# Antibody Fv mutants against a Coccomyxa small ubiquitin-related modifier

Target, the small ubiquitin-related modifier from Coccomyxa (residues unprefixed): MADEEATQAPQQDVKPEIKQDVQHLTLTVVHQDGSRVPFRVKRTTLFDKLFKAYCQKKSLDQNTLVFMGSDGQRLNAHQTPAEFDMEDGDTIEVQTHAIGGRC

Starting Fv (heavy chain H: and light chain L:, each numbered sequentially): VH: EVQLVESGGGLVQPGGSLRLSCAASGYTLSDYSVHWVRQAPGKGLEWVGMINPRKGRTRFNPNFKDRFTISADTSKNTAYLQMNSLRAEDTAVYYCATRDGSHPFLSYWGQGTLVTVSS VL: DIQMTQSPSSLSASVGDRVTITCKSSQSLKNDNAKRNFLAWYQQKPGKAPKLLIYWATNLESGVPSRFSGSGSGTDFTLTISSLQPEDFATYYCQQKLGSPITFGQGTKVEIK

Modelled complex:
Amino acid sequence: MADEEATQAPQQDVKPEIKQDVQHLTLTVVHQDGSRVPFRVKRTTLFDKLFKAYCQKKSLDQNTLVFMGSDGQRLNAHQTPAEFDMEDGDTIEVQTHAIGGRC
Amino acid sequence: EVQLVESGGGLVQPGGSLRLSCAASGYTLSDYSVHWVRQAPGKGLEWVGMINPRKGRTRFNPNFKDRFTISADTSKNTAYLQMNSLRAEDTAVYYCATRDGSHPFLSYWGQGTLVTVSS
Amino acid sequence: DIQMTQSPSSLSASVGDRVTITCKSSQSLKNDNAKRNFLAWYQQKPGKAPKLLIYWATNLESGVPSRFSGSGSGTDFTLTISSLQPEDFATYYCQQKLGSPITFGQGTKVEIK
């Protein structure tokens, strides 16, 4: 068994025996109005990119919204899905920012 | 101070079942994921799985998902690892661990509990 | 799975020596803006739980002595102990948290020479 080849990659994406999209997942943004918008992202994608894409699609101001993981944790723009152990099919809930600031 | 204490380890025969507990203190269990990590005697660390206790979302190392389940009782501030269909290769010290709020890595670990699977 | 390979598997060293341990991942551990690597280092003494030393590849965990440092990016990472102390004889593990499952290196045992 090659030290790098059988179960590990010798180059960037050279672990093709798995044919991986392992770094990509579909996250669905769910608004309190019931609408659902899926996004395909990497586990390393900053949430900022997803939030901006969502706000552009819905014509909303990102500064007025709070994004929550399915476990109830607030997601910040500089964080990534990998930090929250997210997997394909997970959801992100979006809500209007409450009066009293974000903090 | 944050503390995690595992319990429930012991000797079990192959094919048997065992439930481990991870009692948390010094923080609210539902705030952060709880991970189970095991270590066979003389071997390295192997991630078993995790739970986000607030809503019960779990993730497993594929090697275990058919035999092991993870649950939590937030009213007792405790997570559980249910192990079924145990095999000799499941003999290990089992740790629970959690992150702190500043990064996703495992800052807090329990002392571990030994599970021995032997005839 | 992302595989983590450490080198060496063991080493012998004296108090005061500079010790270097390497860790190689089968895939890049960088986030998209290339500022963070999903890599941590742990120390484990016999009969004890692992202790987090380094997070985000280079950040020192609170309470960890400054003689420990982490470096590297992408697929190649290094833990350095600048002047080995008696309490540093232990086994060291790298860990990735980019992919699922979470995986650890096989460990590097640092022994007294």

Every structure and effect reported here came from computational prediction, not from measurement.

## CDR-H2 and the contacts at Asp71 and Asp85

When H:R54S + H:R57W + L:D32Y was introduced into the starting design, the first template, the predicted complex was much weaker. The mutant could not be placed reliably. In CDR-H2, H:Arg54 had hydrogen-bonded to the Asp71 backbone and H:Arg57 had formed salt bridges with Asp71 and Asp90, while L:Asp32 in CDR-L1 had bonded to Thr44 and Thr45. Losing polar anchors on both chains probably contributed.

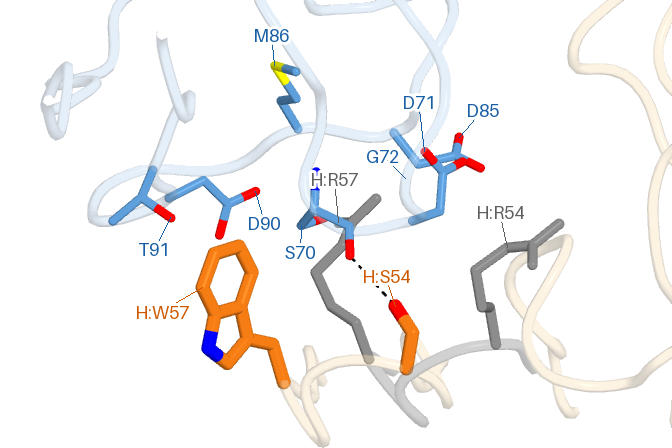
H:R57W and H:R54S near target Asp71, Asp85 and Asp90, with old side chains in gray, new ones in orange and target residues in blue. In every panel, a dashed line is a polar contact in that particular model; only those that persist from model to model count as bonds in the text.

For the mutant carrying H:S33D + H:R54F + L:K97E, predicted association was strongly disfavored relative to the template, again without a dependable pose. H:Ser33 in CDR-H1 had grazed Asp85, and L:Lys97 in CDR-L3 had formed a salt bridge with it. Carboxylates at both positions would be expected to repel Asp85, and phenylalanine lacks the side-chain donors of H:Arg54.

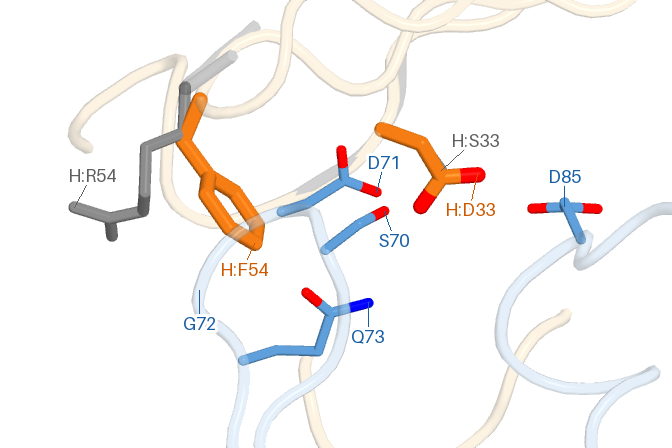
H:R54F and H:S33D, overlaid on the template's pose, near target Asp71, Gln73 and Asp85.

Against the template, H:S33G + L:K97L was predicted to give a much poorer binder, whose position was also uncertain. No negative charge was added this time, but leucine could not replace the L:Lys97 salt bridge to Asp85. That loss was a plausible cause, although glycine may also have loosened CDR-H1.

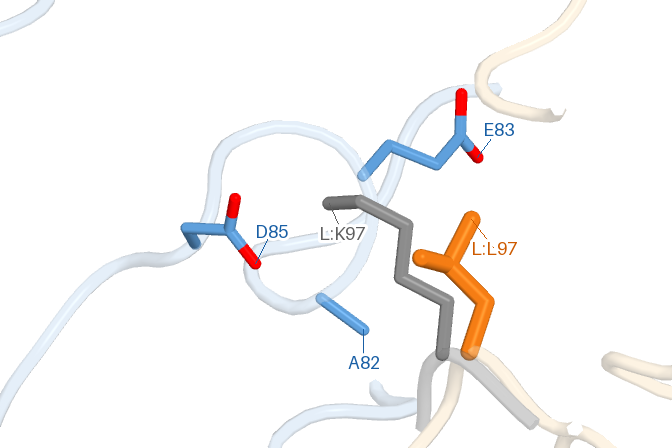
L:K97L near target Ala82, Glu83 and Asp85.

## CDR-L1 and the heavy-chain edge

Introducing L:K30A greatly increased predicted affinity, and this mutant became the template. Both lysine and alanine at this CDR-L1 position only brushed Thr44, and L:Asp32 lost its hydrogen bond to Thr45, so the contacts did not explain the gain. Removing a positive charge from a loop near Lys42 and Arg43 may have helped.

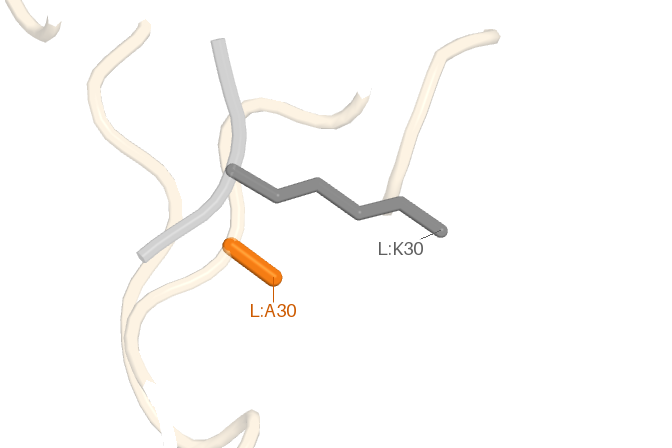
L:K30A, with no target residue close enough to be drawn.

With H:N52K, the modelled complex was about as tight as before, and the template was kept. H:Asn52 in CDR-H2 had rested against Asp71, whereas lysine formed salt bridges with Asp71 and Asp90 and bonded to the backbone of Phe84 and Asp85. However, H:Arg59 lost its Asp90 salt bridge and approached the like-charged Arg43, and L:Gln27 lost its bond to Gln23. These changes may have cancelled out.

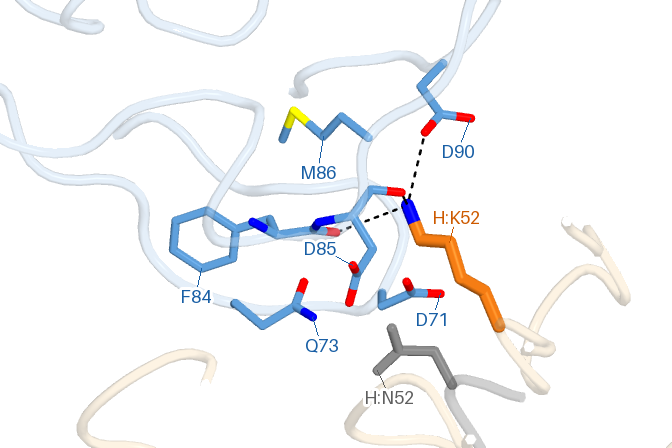
H:N52K near target Asp71, Phe84, Asp85 and Asp90.

For H:D31K + H:S33Q + L:L98F, computed association was less favorable than for the template. H:Lys31 barely reached Asp71, H:Gln33 lay against Asp85 and bonded to Glu87, and L:Phe98 in CDR-L3 met Thr44 as leucine had. The pose shifted, adding salt bridges elsewhere but removing the contact of H:Met50 with Asp85 and those of H:Asn52 and H:Arg54 with Asp71. The larger side chains may have displaced the Fv.

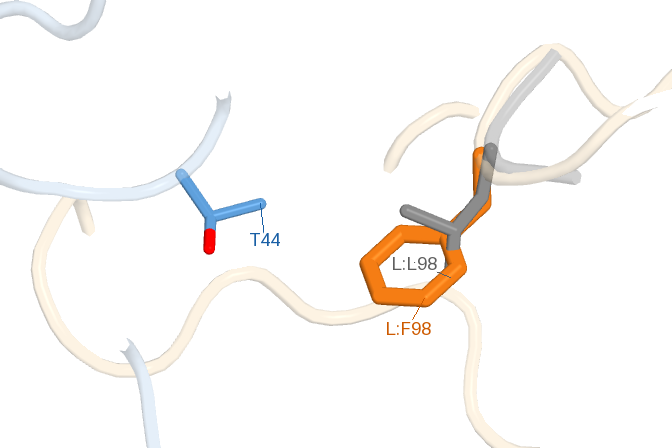
L:L98F beside target Thr44, with the template overlaid on the new pose.

H:S30T was predicted to leave binding essentially unchanged and was not retained. Serine at this CDR-H1 position had no persistent contact, and threonine only skimmed Asp71, as suited a peripheral site. H:Arg59 exchanged Asp90 for Asp85 as its salt-bridge partner.

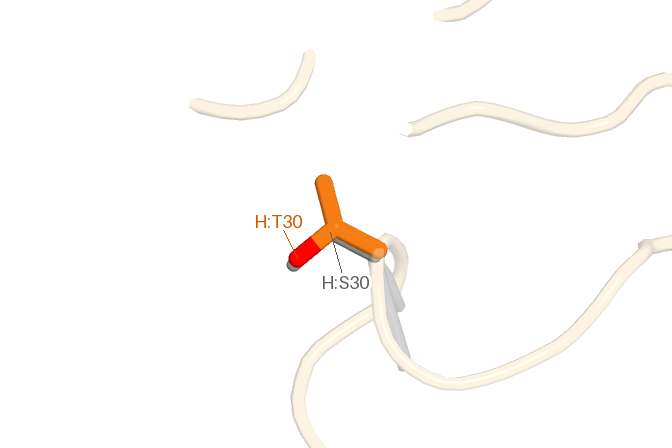
H:S30T, with the template overlaid on the new pose and no target residue close enough to be drawn.

Introducing H:N52K + L:N31T + L:G99S raised predicted affinity, and all three mutations entered the template. H:Lys52 again reached Asp90 and the backbone of Phe84 and Asp85. L:Thr31 settled against Thr80, which asparagine had only grazed, and L:Ser99 gave CDR-L3 a contact with Arg43 that glycine had lacked. Because H:N52K alone had been neutral, the gain probably required one or both light-chain mutations.

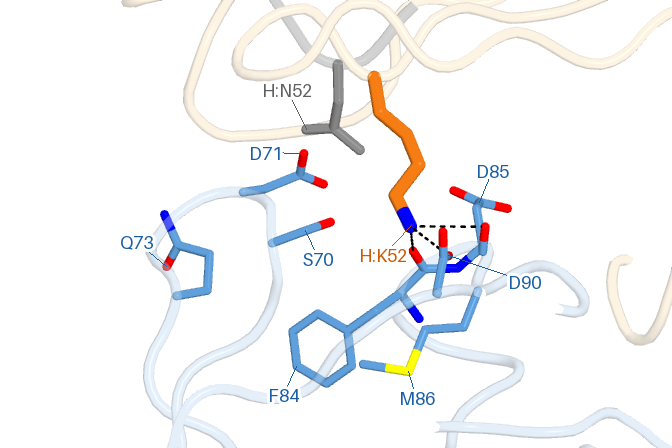
H:N52K among target Ser70, Asp71, Phe84, Asp85 and Asp90.

## The aromatic residues around Glu83

When L:F38Y was introduced, the predicted complex was of similar strength, and the template stood. Tyrosine preserved the CDR-L1 ring's contacts with Ala82 and Glu83 and added hydrogen bonds to Thr80 and the Glu83 backbone. These may only have repaid the cost of removing water from the hydroxyl.

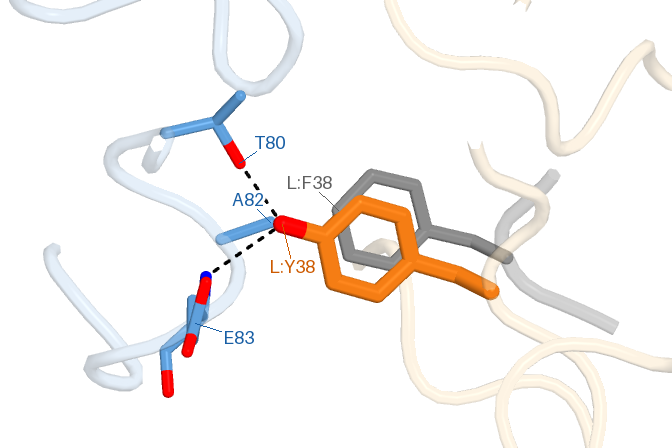
L:F38Y near target Thr80, Ala82 and Glu83.

For L:W56Y + L:L98A, modelled association was disfavored relative to the template. L:Trp56 in CDR-L2 had lain against Glu83, which tyrosine scarcely reached. L:Ala98 lost the backbone hydrogen bond to Arg43 and most of leucine's contact with Thr44, while L:Asp32 lost its Lys42 salt bridge and its side-chain hold on Thr44. The smaller residues apparently left the light chain less well seated.

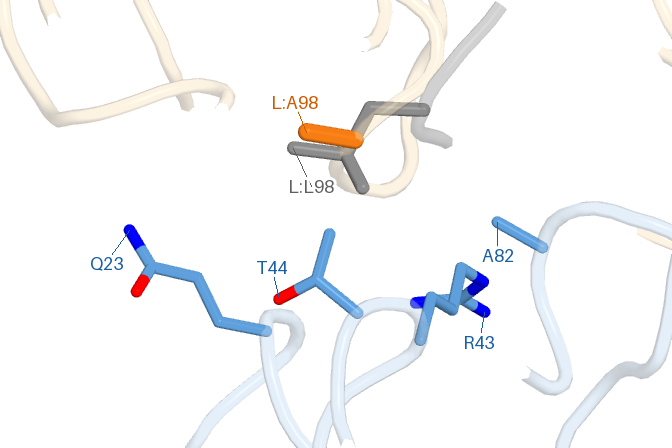
L:L98A near target Gln23, Arg43, Thr44 and Ala82.

H:Y32D + H:R59W + L:W56F was predicted to make a poorer binder than the template. L:Phe56 still met Glu83, but H:Asp32 in CDR-H1 gave up tyrosine's contact with Gln73, and H:Trp59 touched Glu87 without arginine's salt bridge. H:Arg99 also lost its bond to the Glu83 backbone. Making the heavy chain more negative opposite an acidic surface was a likely contributor.

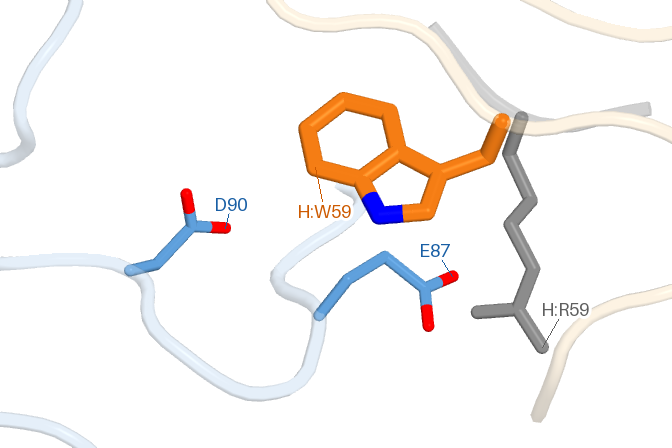
H:R59W near target Glu87 and Asp90.

## The light-chain loops at Lys42 to Leu46

Introducing L:D32Y + L:S99D sharply decreased predicted affinity. L:Asp32 had formed a salt bridge with Lys42 and bonded to Thr44 through both side chain and backbone. Tyrosine kept only the backbone bond and lay against Asp3, Glu4 and Lys49 instead. L:Asp99 gained a salt bridge with Arg43, but the pair still fared badly, possibly because of the lost anchor.

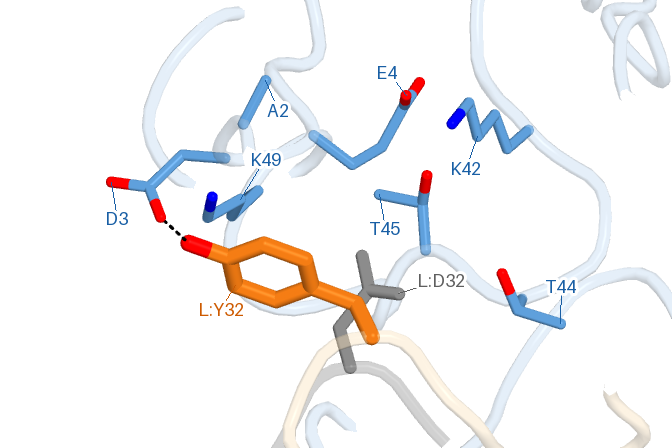
L:D32Y near target Asp3, Glu4, Lys42, Thr44 and Lys49.

With L:L98E alone, the computed complex was much weaker. Glutamate still touched Thr44, but the backbone hydrogen bond to Arg43 disappeared. A carboxylate is costly to bury, so this site probably needed a nonpolar side chain despite the arginine nearby.

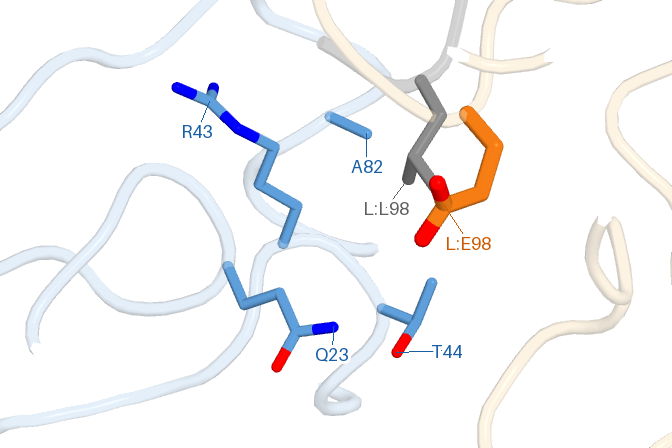
L:L98E near target Gln23, Arg43, Thr44 and Ala82.

For H:R57P + L:D32Q, predicted association was less favorable than for the template. Proline removed the H:Arg57 salt bridge with Asp90 and made no lasting contact. L:Gln32 kept the backbone bond to Thr44 and reached Thr45 and Leu46, but lost the Lys42 salt bridge. L:Arg36 also parted from Glu83, so the loss of charge pairs on both chains offered a reasonable explanation.

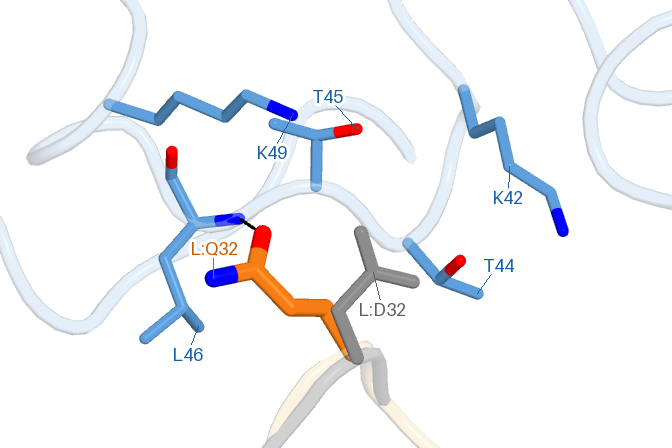
L:D32Q near target Lys42, Thr44, Thr45 and Leu46.

L:D32T + L:R36Y + L:S99T was predicted to leave the Fv a poorer binder. L:Thr32 stayed bonded to Thr44 but could form no salt bridge with Lys42. L:Arg36 in CDR-L1 had engaged Glu83 and the His78 backbone, whereas tyrosine held no stable contact. L:Thr99 met Arg43 as serine had, which pointed toward the two charge removals.

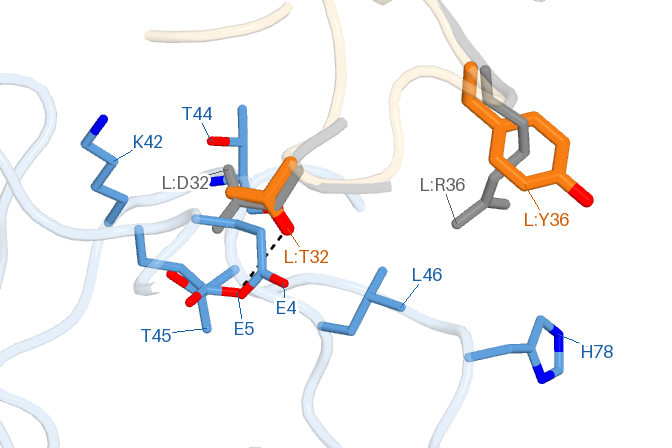
L:D32T and L:R36Y near target Lys42, Thr44, Leu46 and His78.

## The loops bordering Asp85 and Leu46

Introducing H:R99F + L:S100H lowered predicted affinity. H:Arg99 in CDR-H3 had hydrogen-bonded to the Glu83 backbone, and phenylalanine, with no side-chain donor, lost steady contact. In CDR-L3, serine had just reached Glu87, while L:His100 lay against Asp85 and bonded to it. The new bond apparently did not compensate.

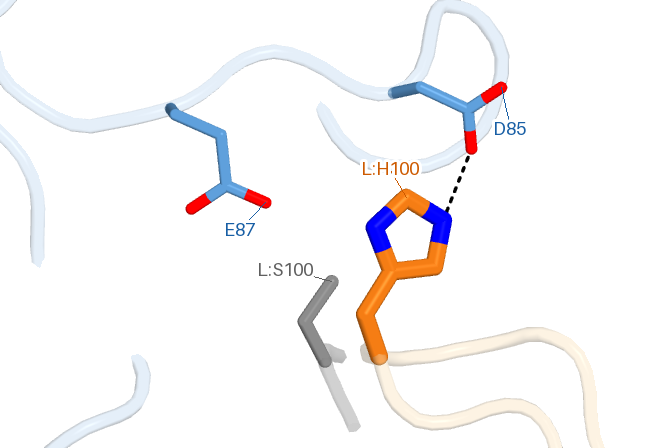
L:S100H near target Asp85 and Glu87.

When H:S33R + L:N33Y + L:R36H was introduced, the modelled complex was far weaker. H:Arg33 replaced serine's hydrogen bond to Asp85 with salt bridges to Asp71 and Asp85, and L:Tyr33 in CDR-L1 retained the contact with Leu46. L:His36 lost arginine's links to His78 and Glu83. That loss may have mattered, as may the crowding of another cation into a site already served by H:Lys52 and L:Lys97.

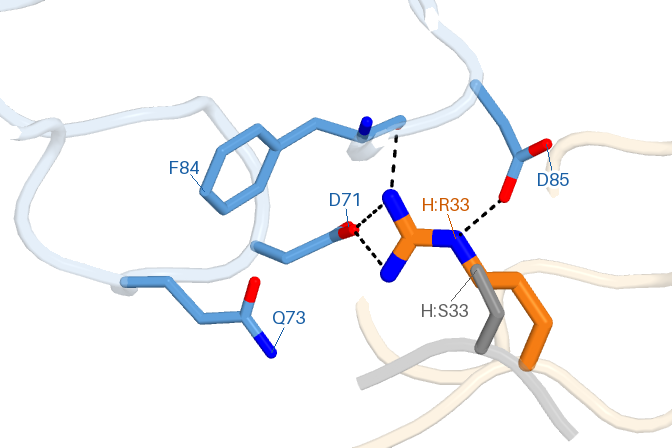
H:S33R near target Asp71, Gln73, Phe84 and Asp85.

For H:S33P + L:N33D, predicted association was favored over the template, and both mutations were retained. Proline gave up the hydrogen bond to Asp85 and barely met it. L:Asp33 lay against Leu46 as asparagine had, and L:Asp32 regained contact with Thr45. The contacts explained little. Proline may have stiffened CDR-H1, or aspartate may have suited the basic residues near CDR-L1, but neither was tested alone.

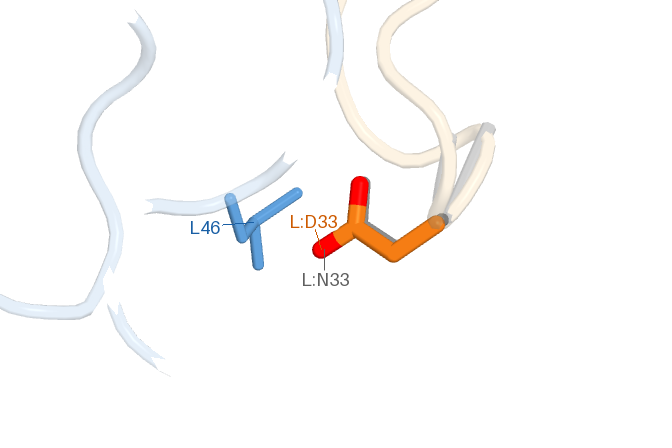
L:N33D beside target Leu46.

## The interface as a whole

The best design carried H:S33P + H:N52K + L:K30A + L:N31T + L:N33D + L:G99S. It had a confidently modelled interface and was predicted to bind far better than the starting Fv.

Final Fv: VH: EVQLVESGGGLVQPGGSLRLSCAASGYTLSDYPVHWVRQAPGKGLEWVGMIKPRKGRTRFNPNFKDRFTISADTSKNTAYLQMNSLRAEDTAVYYCATRDGSHPFLSYWGQGTLVTVSS VL: DIQMTQSPSSLSASVGDRVTITCKSSQSLATDDAKRNFLAWYQQKPGKAPKLLIYWATNLESGVPSRFSGSGSGTDFTLTISSLQPEDFATYYCQQKLSSPITFGQGTKVEIK

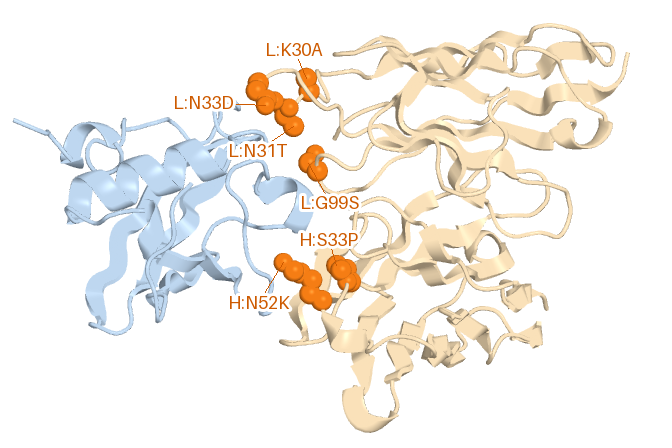
The final complex, with the target in pale blue, the Fv in pale orange and side chains that differ from the start as orange spheres.

The predictions favored cations and hydrogen-bond donors opposite the target's acidic surface. H:Lys52, H:Arg54 and H:Arg57 covered Asp71 and Asp90, H:Arg59 paired with Glu87, L:Lys97 paired with Asp85, and L:Arg36 and H:Arg99 held Glu83. Nonpolar support came from H:Met50 at Asp85 and from L:Phe38, L:Trp56 and H:Pro104 around Glu83, with tyrosine tolerated at L:38.

Opposite Lys42 to Leu46, the predictions favored a different chemistry: aspartate at L:32 for Lys42 and Thr44, leucine at L:98 against Thr44, and alanine over lysine at L:30. Compact residues at L:31, L:33 and L:99 and proline at H:33 accompanied the other gains, although their individual roles were unresolved.

The clearest change to avoid was glutamate at L:98. Mutants that replaced L:Asp32, L:Lys97 or the interface arginines, or put long side chains at H:33, were also consistently disfavored, though each carried other mutations. Extra hydrogen bonds and salt bridges did not by themselves improve predicted binding, so the predictions favored preserving the existing charge pairs while making modest changes around them.